# Minibinder edits against the bacteriophage SPP1 head-tail adaptor

The target is the bacteriophage SPP1 head-tail adaptor from an uncultured Caudovirales phage, possibly a single domain of it.

Target sequence: MRPVSIGVEPTAATLTTVYTVPTGYYAKMNLMYIHNAGSGSKYITVQWIDTSASATHDILNQYSMNAKTYLQFNGGAYIVLEEGDQIKIETESGSVFTFLATFEETGLTRQ

Starting minibinder: MSEAERMLEMFKNMVRQIIEMFRGRMSKEAIRRMAAVMLRSLRYQGASPEQLQELTDFVEEQIREMN

Predicted starting complex, target first:
């Protein structure tokens, strides 16, 4: 098992890949932290790209956050990501957000 | 307590939780990368230079204790 953290201040209005599960691993996203660091209410979309199912799942779909507020998800509500799955984010035009997540990568046993 | 003070305490607790979750196996670089984002959040929230230094010192102490 190998811990990974990512943190970004994303470019607004830009769908950005912030994490891709490396070849040979599966991953658990253990923590997600989102801060609307700006002065107005702005929205954020967080997507799980499920490559094995060829599907996109919205963890948050244009979720509106008041200025200077934050959200934290940890512990009991993690997502299992398969090899090659991705986390993408897109924030509203004119927004200032910070985004942080941690993952636990586990090497695939023989299958 | 100010919002910056609340956020500072929340980040300290988050660092403790992450280190415990991974049993101290998280790399120093990963923890510092995480802290950089936390510091950005604190700055946006109006944290004083002293508050920013407090988180920085806390994070470096946690890193030192991991080994």
């Amino acid at each position: 098992m190998r811990p990974v953290s990512i943190g970004v201040e994303p470019t607004a209005a830009t769908l950005t890949t912030v994490y891709t599960v490396p070849t040979g691993y599966y991953a658990k996203m253990n923590l997600m932290y989102i801060h609307n660091a700006g002065s107005g209410s702005k929205y954020i979309t967080v997507q799980w790209i499920d490559t094995s199912a060829s599907a996109t799942h919205d963890i948050l779909n244009q979720y509106s956050m008041n200025a200077k507020t934050y959200l934290q998800f940890n512990g009991g509500a993690y997502i299992v990501l398969e090899e090659g799955d991705q986390i993408k984010i897109e924030t509203e035009s004119g927004s200032v957000f910070t985004f942080l997540a941690t993952f636990e990568e586990t090497g695939l046993t023989r299958q | 307590m100010s919002e910056a003070e609340r956020m500072l305490e929340m980040f300290k607790n988050m660092v403790r939780q992450i280190i415990e979750m991974f049993r101290g196996r998280m790399s120093k670089e990963a923890i510092r990368r995480m802290a950089a984002v936390m510091l950005r959040s604190l700055r946006y929230q109006g944290a004083s230079p002293e508050q920013l230094q407090e988180l920085t010192d806390f994070v470096e102490e946690q890193i030192r204790e991991m080994n």

All structures and binding effects here are computed rather than measured, and they may be mistaken.

## S41D

The S41D mutant is a poorer predicted binder than the starting design. In the binder's second helix, S41 hydrogen-bonds to the target's Y33, H35 and T98 and rests against H35. With aspartate, the model cannot place the binder reliably. A larger, charged group probably fits badly in a space that suits a small, neutral hydroxyl.

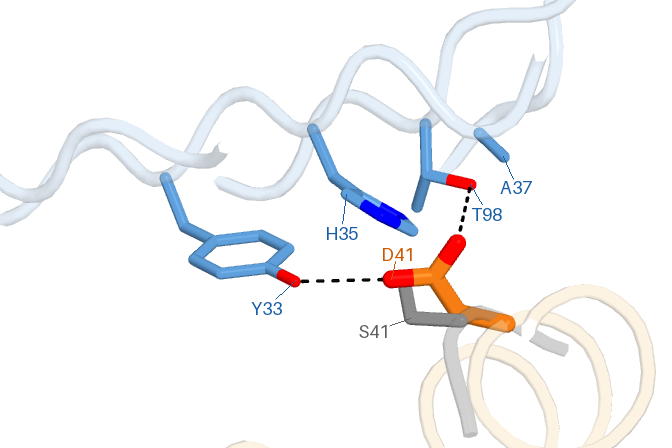
The S41D edit with target residues Y33, H35, A37 and T98, showing the old side chain in gray, the new one in orange and the target's residues in blue. Dashes in these pictures mark polar contacts in a single prediction; a bond that most other predictions lack is treated as absent in the text.

## Y44F

Y44F is expected to reduce affinity. Y44, also in the second helix, lies against the target's E9, A37, V96 and T98, and hydrogen-bonds to E9 and, through its backbone, to K68. Phenylalanine keeps all of this except the bond to E9, while binder S41 gains packing against target Y33. The loss suggests that the tyrosine hydroxyl matters as a donor to the carboxylate.

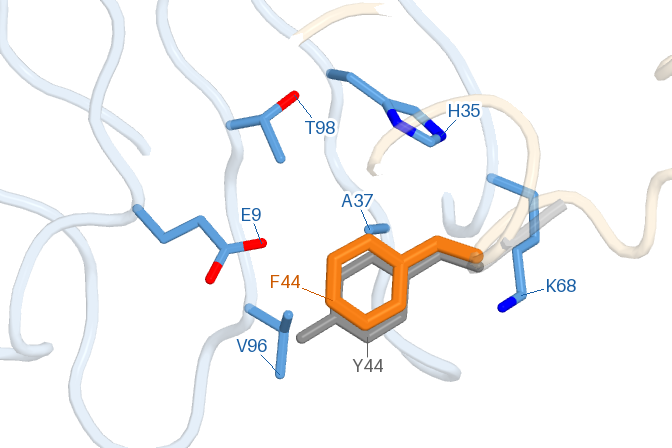
Y44F with target residues E9, H35, A37, K68, V96 and T98.

## Q45F

With Q45F, predicted affinity falls sharply. The second-helix glutamine touches target K68 and hydrogen-bonds to its backbone and to target H35. The mutant has no dependable modelled position on the target, plausibly because a bulky phenyl ring cannot replace the amide's hydrogen bonds.

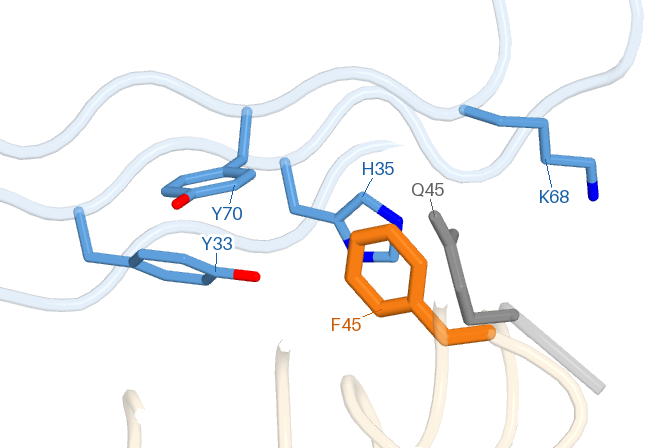
Q45F with target residues Y33, H35, K68 and Y70.

## M14L

M14L leaves predicted affinity about the same, and the parent sequence is retained. From the first helix, M14 reaches the target's L31, Y33 and Q72, whereas the shorter leucine reaches only L31. The hydrophobic contact with L31 may be the part that counts.

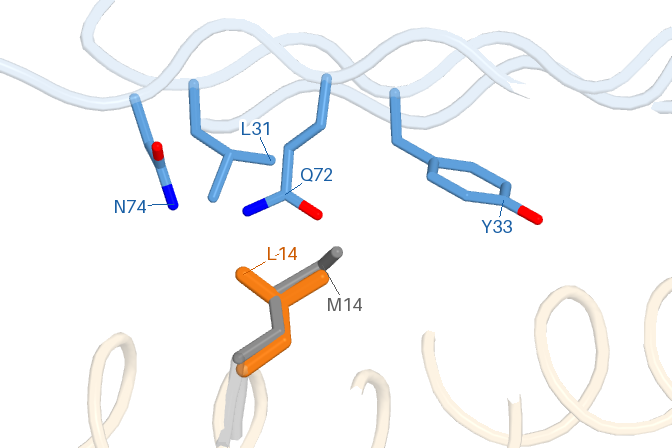
M14L with target residues L31, Y33, Q72 and N74.

## R25M

The R25M mutant is about as likely to bind as the parent sequence, by the model, and is not adopted. R25, in the loop between the helices, only grazes target P3. Methionine settles against the target's M1 and P3, but this added nonpolar contact at the edge of the site brings no evident benefit.

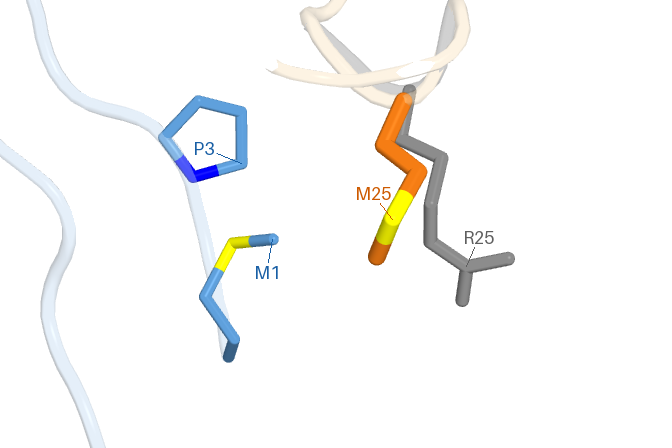
R25M with target residues M1 and P3.

## M34I

Predicted affinity falls with M34I. M34, in the second helix, rests on target L100. Isoleucine keeps that contact and adds target S5, and binder V37 picks up target T98. However, the hydrogen bonds from the binder's A30 backbone to target S5 and from its S41 to target Y33 disappear, as does the contact of its Y44 with T98. The stiffer, β-branched side chain may shift how the helix sits.

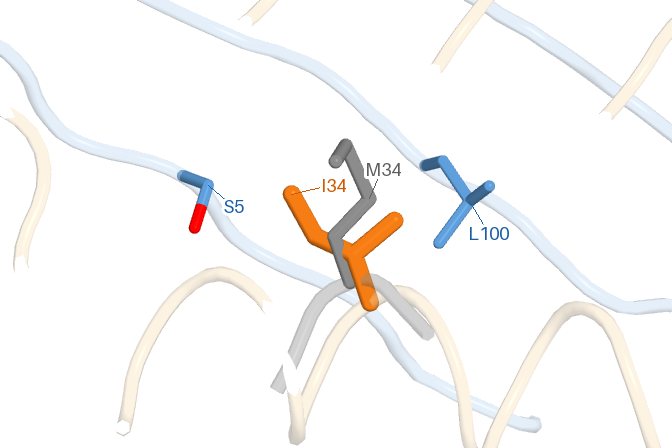
M34I with target residues S5 and L100.

## M7F

M7F is expected to enhance affinity, and the mutant becomes the parent sequence. Methionine and phenylalanine at this first-helix position both contact the target's H35 and Y70. Elsewhere, binder Q17 gains a hydrogen bond to target Q72, and binder Y44 loses touch with target T98. A flat, rigid ring probably fits these aromatic neighbors better than a flexible chain does.

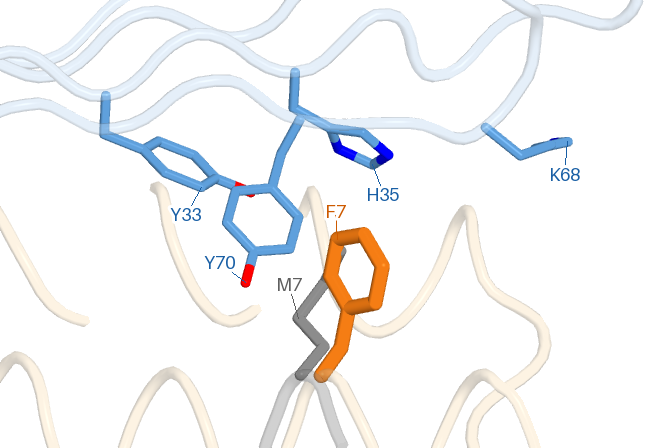
M7F with target residues Y33, H35, K68 and Y70.

## F22Y

The F22Y mutant is a better predicted binder, so this edit is carried forward alongside M7F. F22, near the end of the first helix, lies against the target's P3, T102, F103 and E104. Tyrosine preserves that packing, extends it to N30, and hydrogen-bonds to N30, T102 and the F103 backbone. Binder M26 also gains contact with target V4 and T102. The likely advantage is a hydroxyl that engages nearby polar groups without displacing the ring.

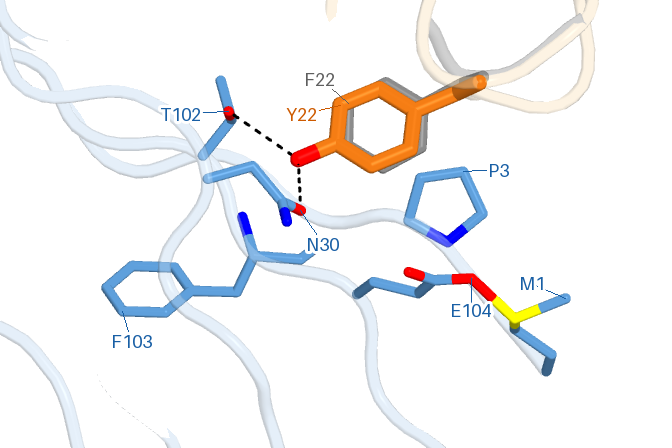
F22Y with target residues M1, P3, N30, T102, F103 and E104.

## Y44R

Y44R makes the binder far less likely to bind, by the model. Arginine forms a salt bridge with target E9 in place of tyrosine's hydrogen bond, and keeps the contacts with E9, A37 and V96 and the backbone bond to K68. Binder S41 gains packing against target T98, but binder M26 loses target V4 and S5, and the A30 backbone loses its bond to S5. Charge pairing seems unable to replace the phenolic ring, although the local contacts do not explain so large a drop.

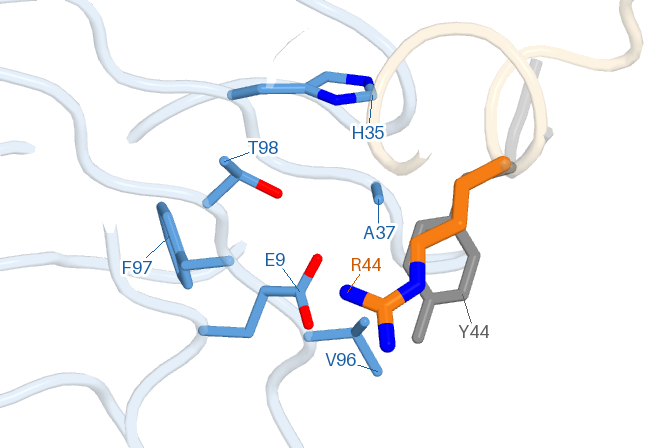
Y44R with target residues E9, H35, A37, V96, F97 and T98.

## Y44N

Y44N is expected to reduce affinity greatly. Asparagine still hydrogen-bonds to target E9, touches A37 and keeps the backbone bond to K68, but it no longer lies against E9 or V96. The binder also loses the hydrogen bonds from R25 to the target's M1 backbone and from S41 to target T98, along with M26's contact with target V4. A short donor apparently cannot cover the surface that the ring covers.

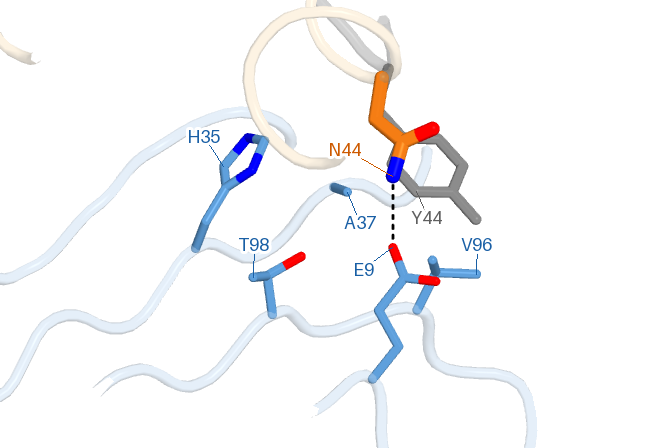
Y44N with target residues E9, H35, A37, V96 and T98.

## F11L

Predicted affinity rises with F11L, which joins M7F and F22Y in the parent sequence. Leucine contacts target Y33 from the first helix, just as phenylalanine does. Binder M10 loses its contact with Y33, and binder V37 its contact with target L100. These changes do not account for the gain, though a smaller hydrophobic group may fit more easily here.

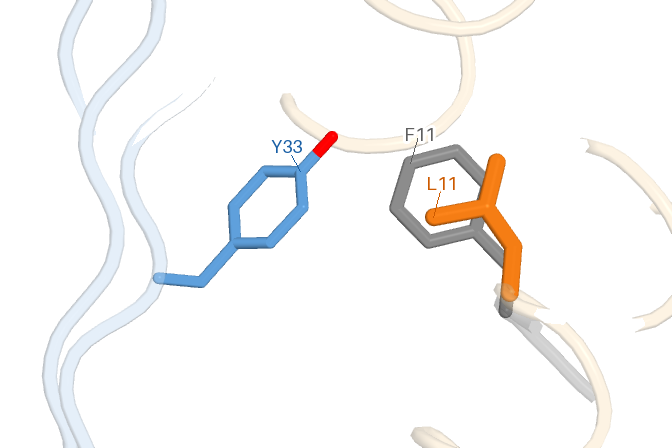
F11L with target residue Y33.

## E3D

The E3D mutant is neither a better nor a poorer predicted binder, and the parent sequence stands. E3, at the start of the first helix, only brushes target K68, and the shorter aspartate makes no lasting contact. Any attraction to the lysine seems to contribute little.

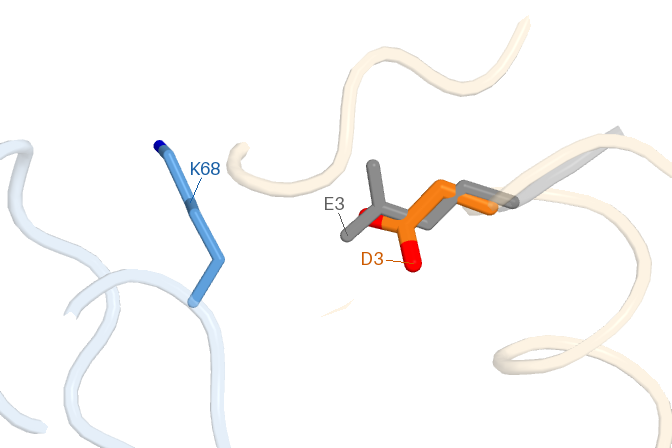
E3D with target residue K68.

## Y44K

Y44K gives a poorer predicted binder. Lysine forms a salt bridge with target E9 and retains A37, V96 and the backbone bond to K68, but lacks tyrosine's packing against E9. Binder S41 loses its bond to target T98 and packs against Y33 instead of H35. Binder Q45 trades packing for a hydrogen bond at H35, and binder V37 regains target L100. Taken together, the mutants at this position suggest that it needs both an aromatic ring and a hydrogen-bond donor.

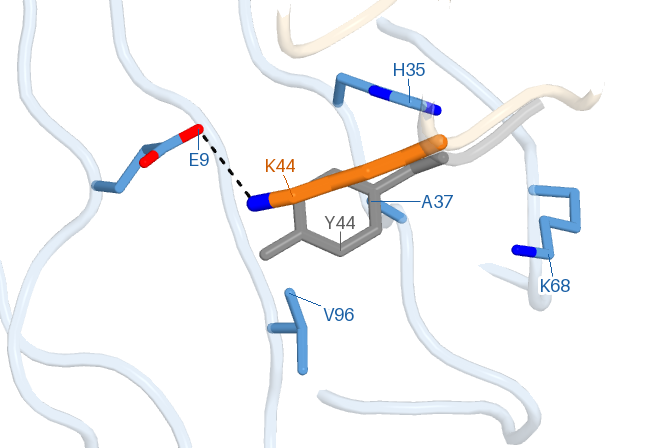
Y44K with target residues E9, H35, A37, K68 and V96.

## E3G

With E3G, predicted affinity is essentially unchanged, and the edit is not kept. Glycine gives up the glutamate's marginal contact with target K68. Binder Q17 also loses its bond to target Q72, and binder R25 its packing against target M1. As with aspartate, the result suggests that this side chain matters little to the interface.

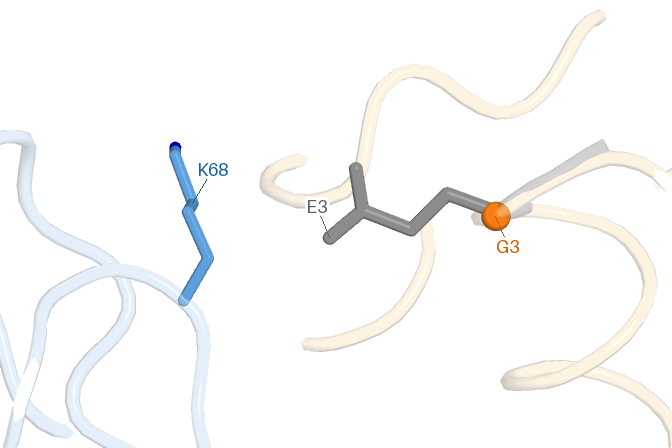
E3G with target residue K68.

## S41Y

The S41Y mutant is much less likely to bind, by the model. Serine fits against target H35 and hydrogen-bonds to Y33, H35 and T98, whereas tyrosine yields no trustworthy model of the complex. Its hydroxyl sits at the end of a large ring, for which there is probably no room. Both replacements at this position are consistent with a tight space.

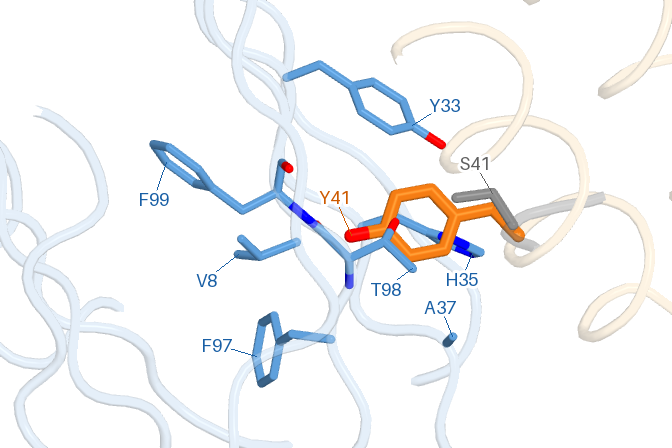
S41Y laid onto the earlier design's pose, with target residues V8, Y33, H35, A37, F97, T98 and F99.

## M38Q

Predicted affinity falls steeply with M38Q. M38, in the second helix, rests against target L100, and with glutamine the binder's placement becomes uncertain. The two side chains are similar in length, so the likely cost is burying a polar amide against a hydrophobic surface.

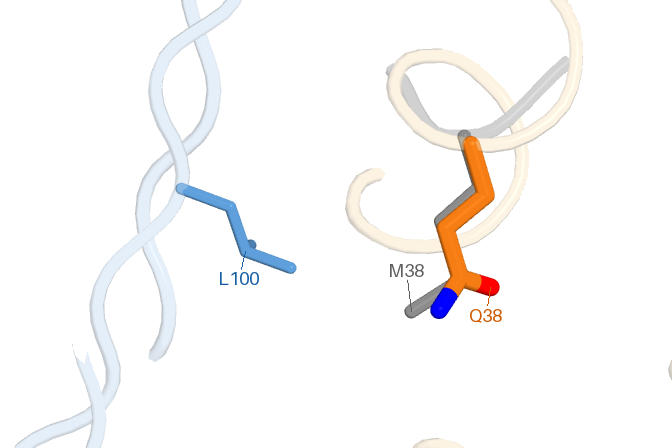
M38Q with target residue L100.

## Final design

The best design carries M7F, F11L and F22Y, all in the first helix. It is a far better predicted binder than the starting design, and its interface is modelled with confidence.

Final sequence: MSEAERFLEMLKNMVRQIIEMYRGRMSKEAIRRMAAVMLRSLRYQGASPEQLQELTDFVEEQIREMN

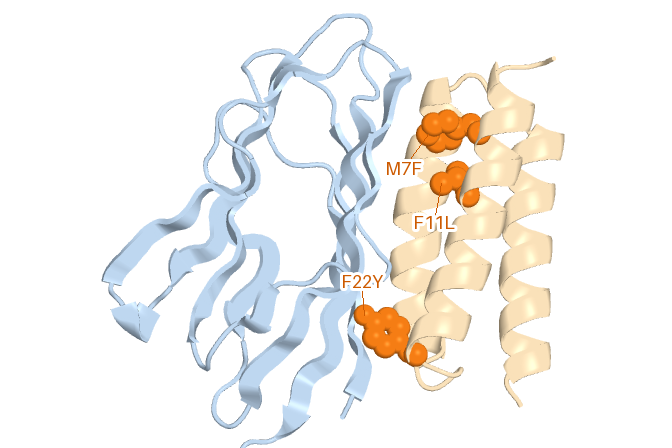
The whole final complex, with the target in pale blue, the binder in pale orange and the side chains that differ from the start as orange spheres.

## What the predictions favor

The target offers a face made mostly of β-strands, with hydrophobic patches among polar groups. On the binder's first helix, the predictions favor an aromatic F7 against target H35 and Y70, an aliphatic L11 against Y33, and Y22, whose ring lies by the target's P3 and T102 to E104 while its hydroxyl can bond to N30 and T102. Binder M14, I18 and M21 cover target L31, with leucine tolerated at position 14.

On the second helix, the predictions favor the original residues at every position tested. Flexible, nonpolar M34 and M38 cover target L100, and the small S41 bonds to target Y33, H35 and T98. Y44 supplies a ring for target A37 and V96 and a hydroxyl for E9, while Q45 presents an amide to target H35 and the K68 backbone.

The changes to avoid, by the model, are β-branching at binder position 34, a polar group at 38, bulk or negative charge at 41, and a phenyl ring at 45. At 44, neither a ring alone, a short donor nor a positive charge matches tyrosine. Peripheral positions 3 and 25 tolerate the edits tried but offer no predicted gain.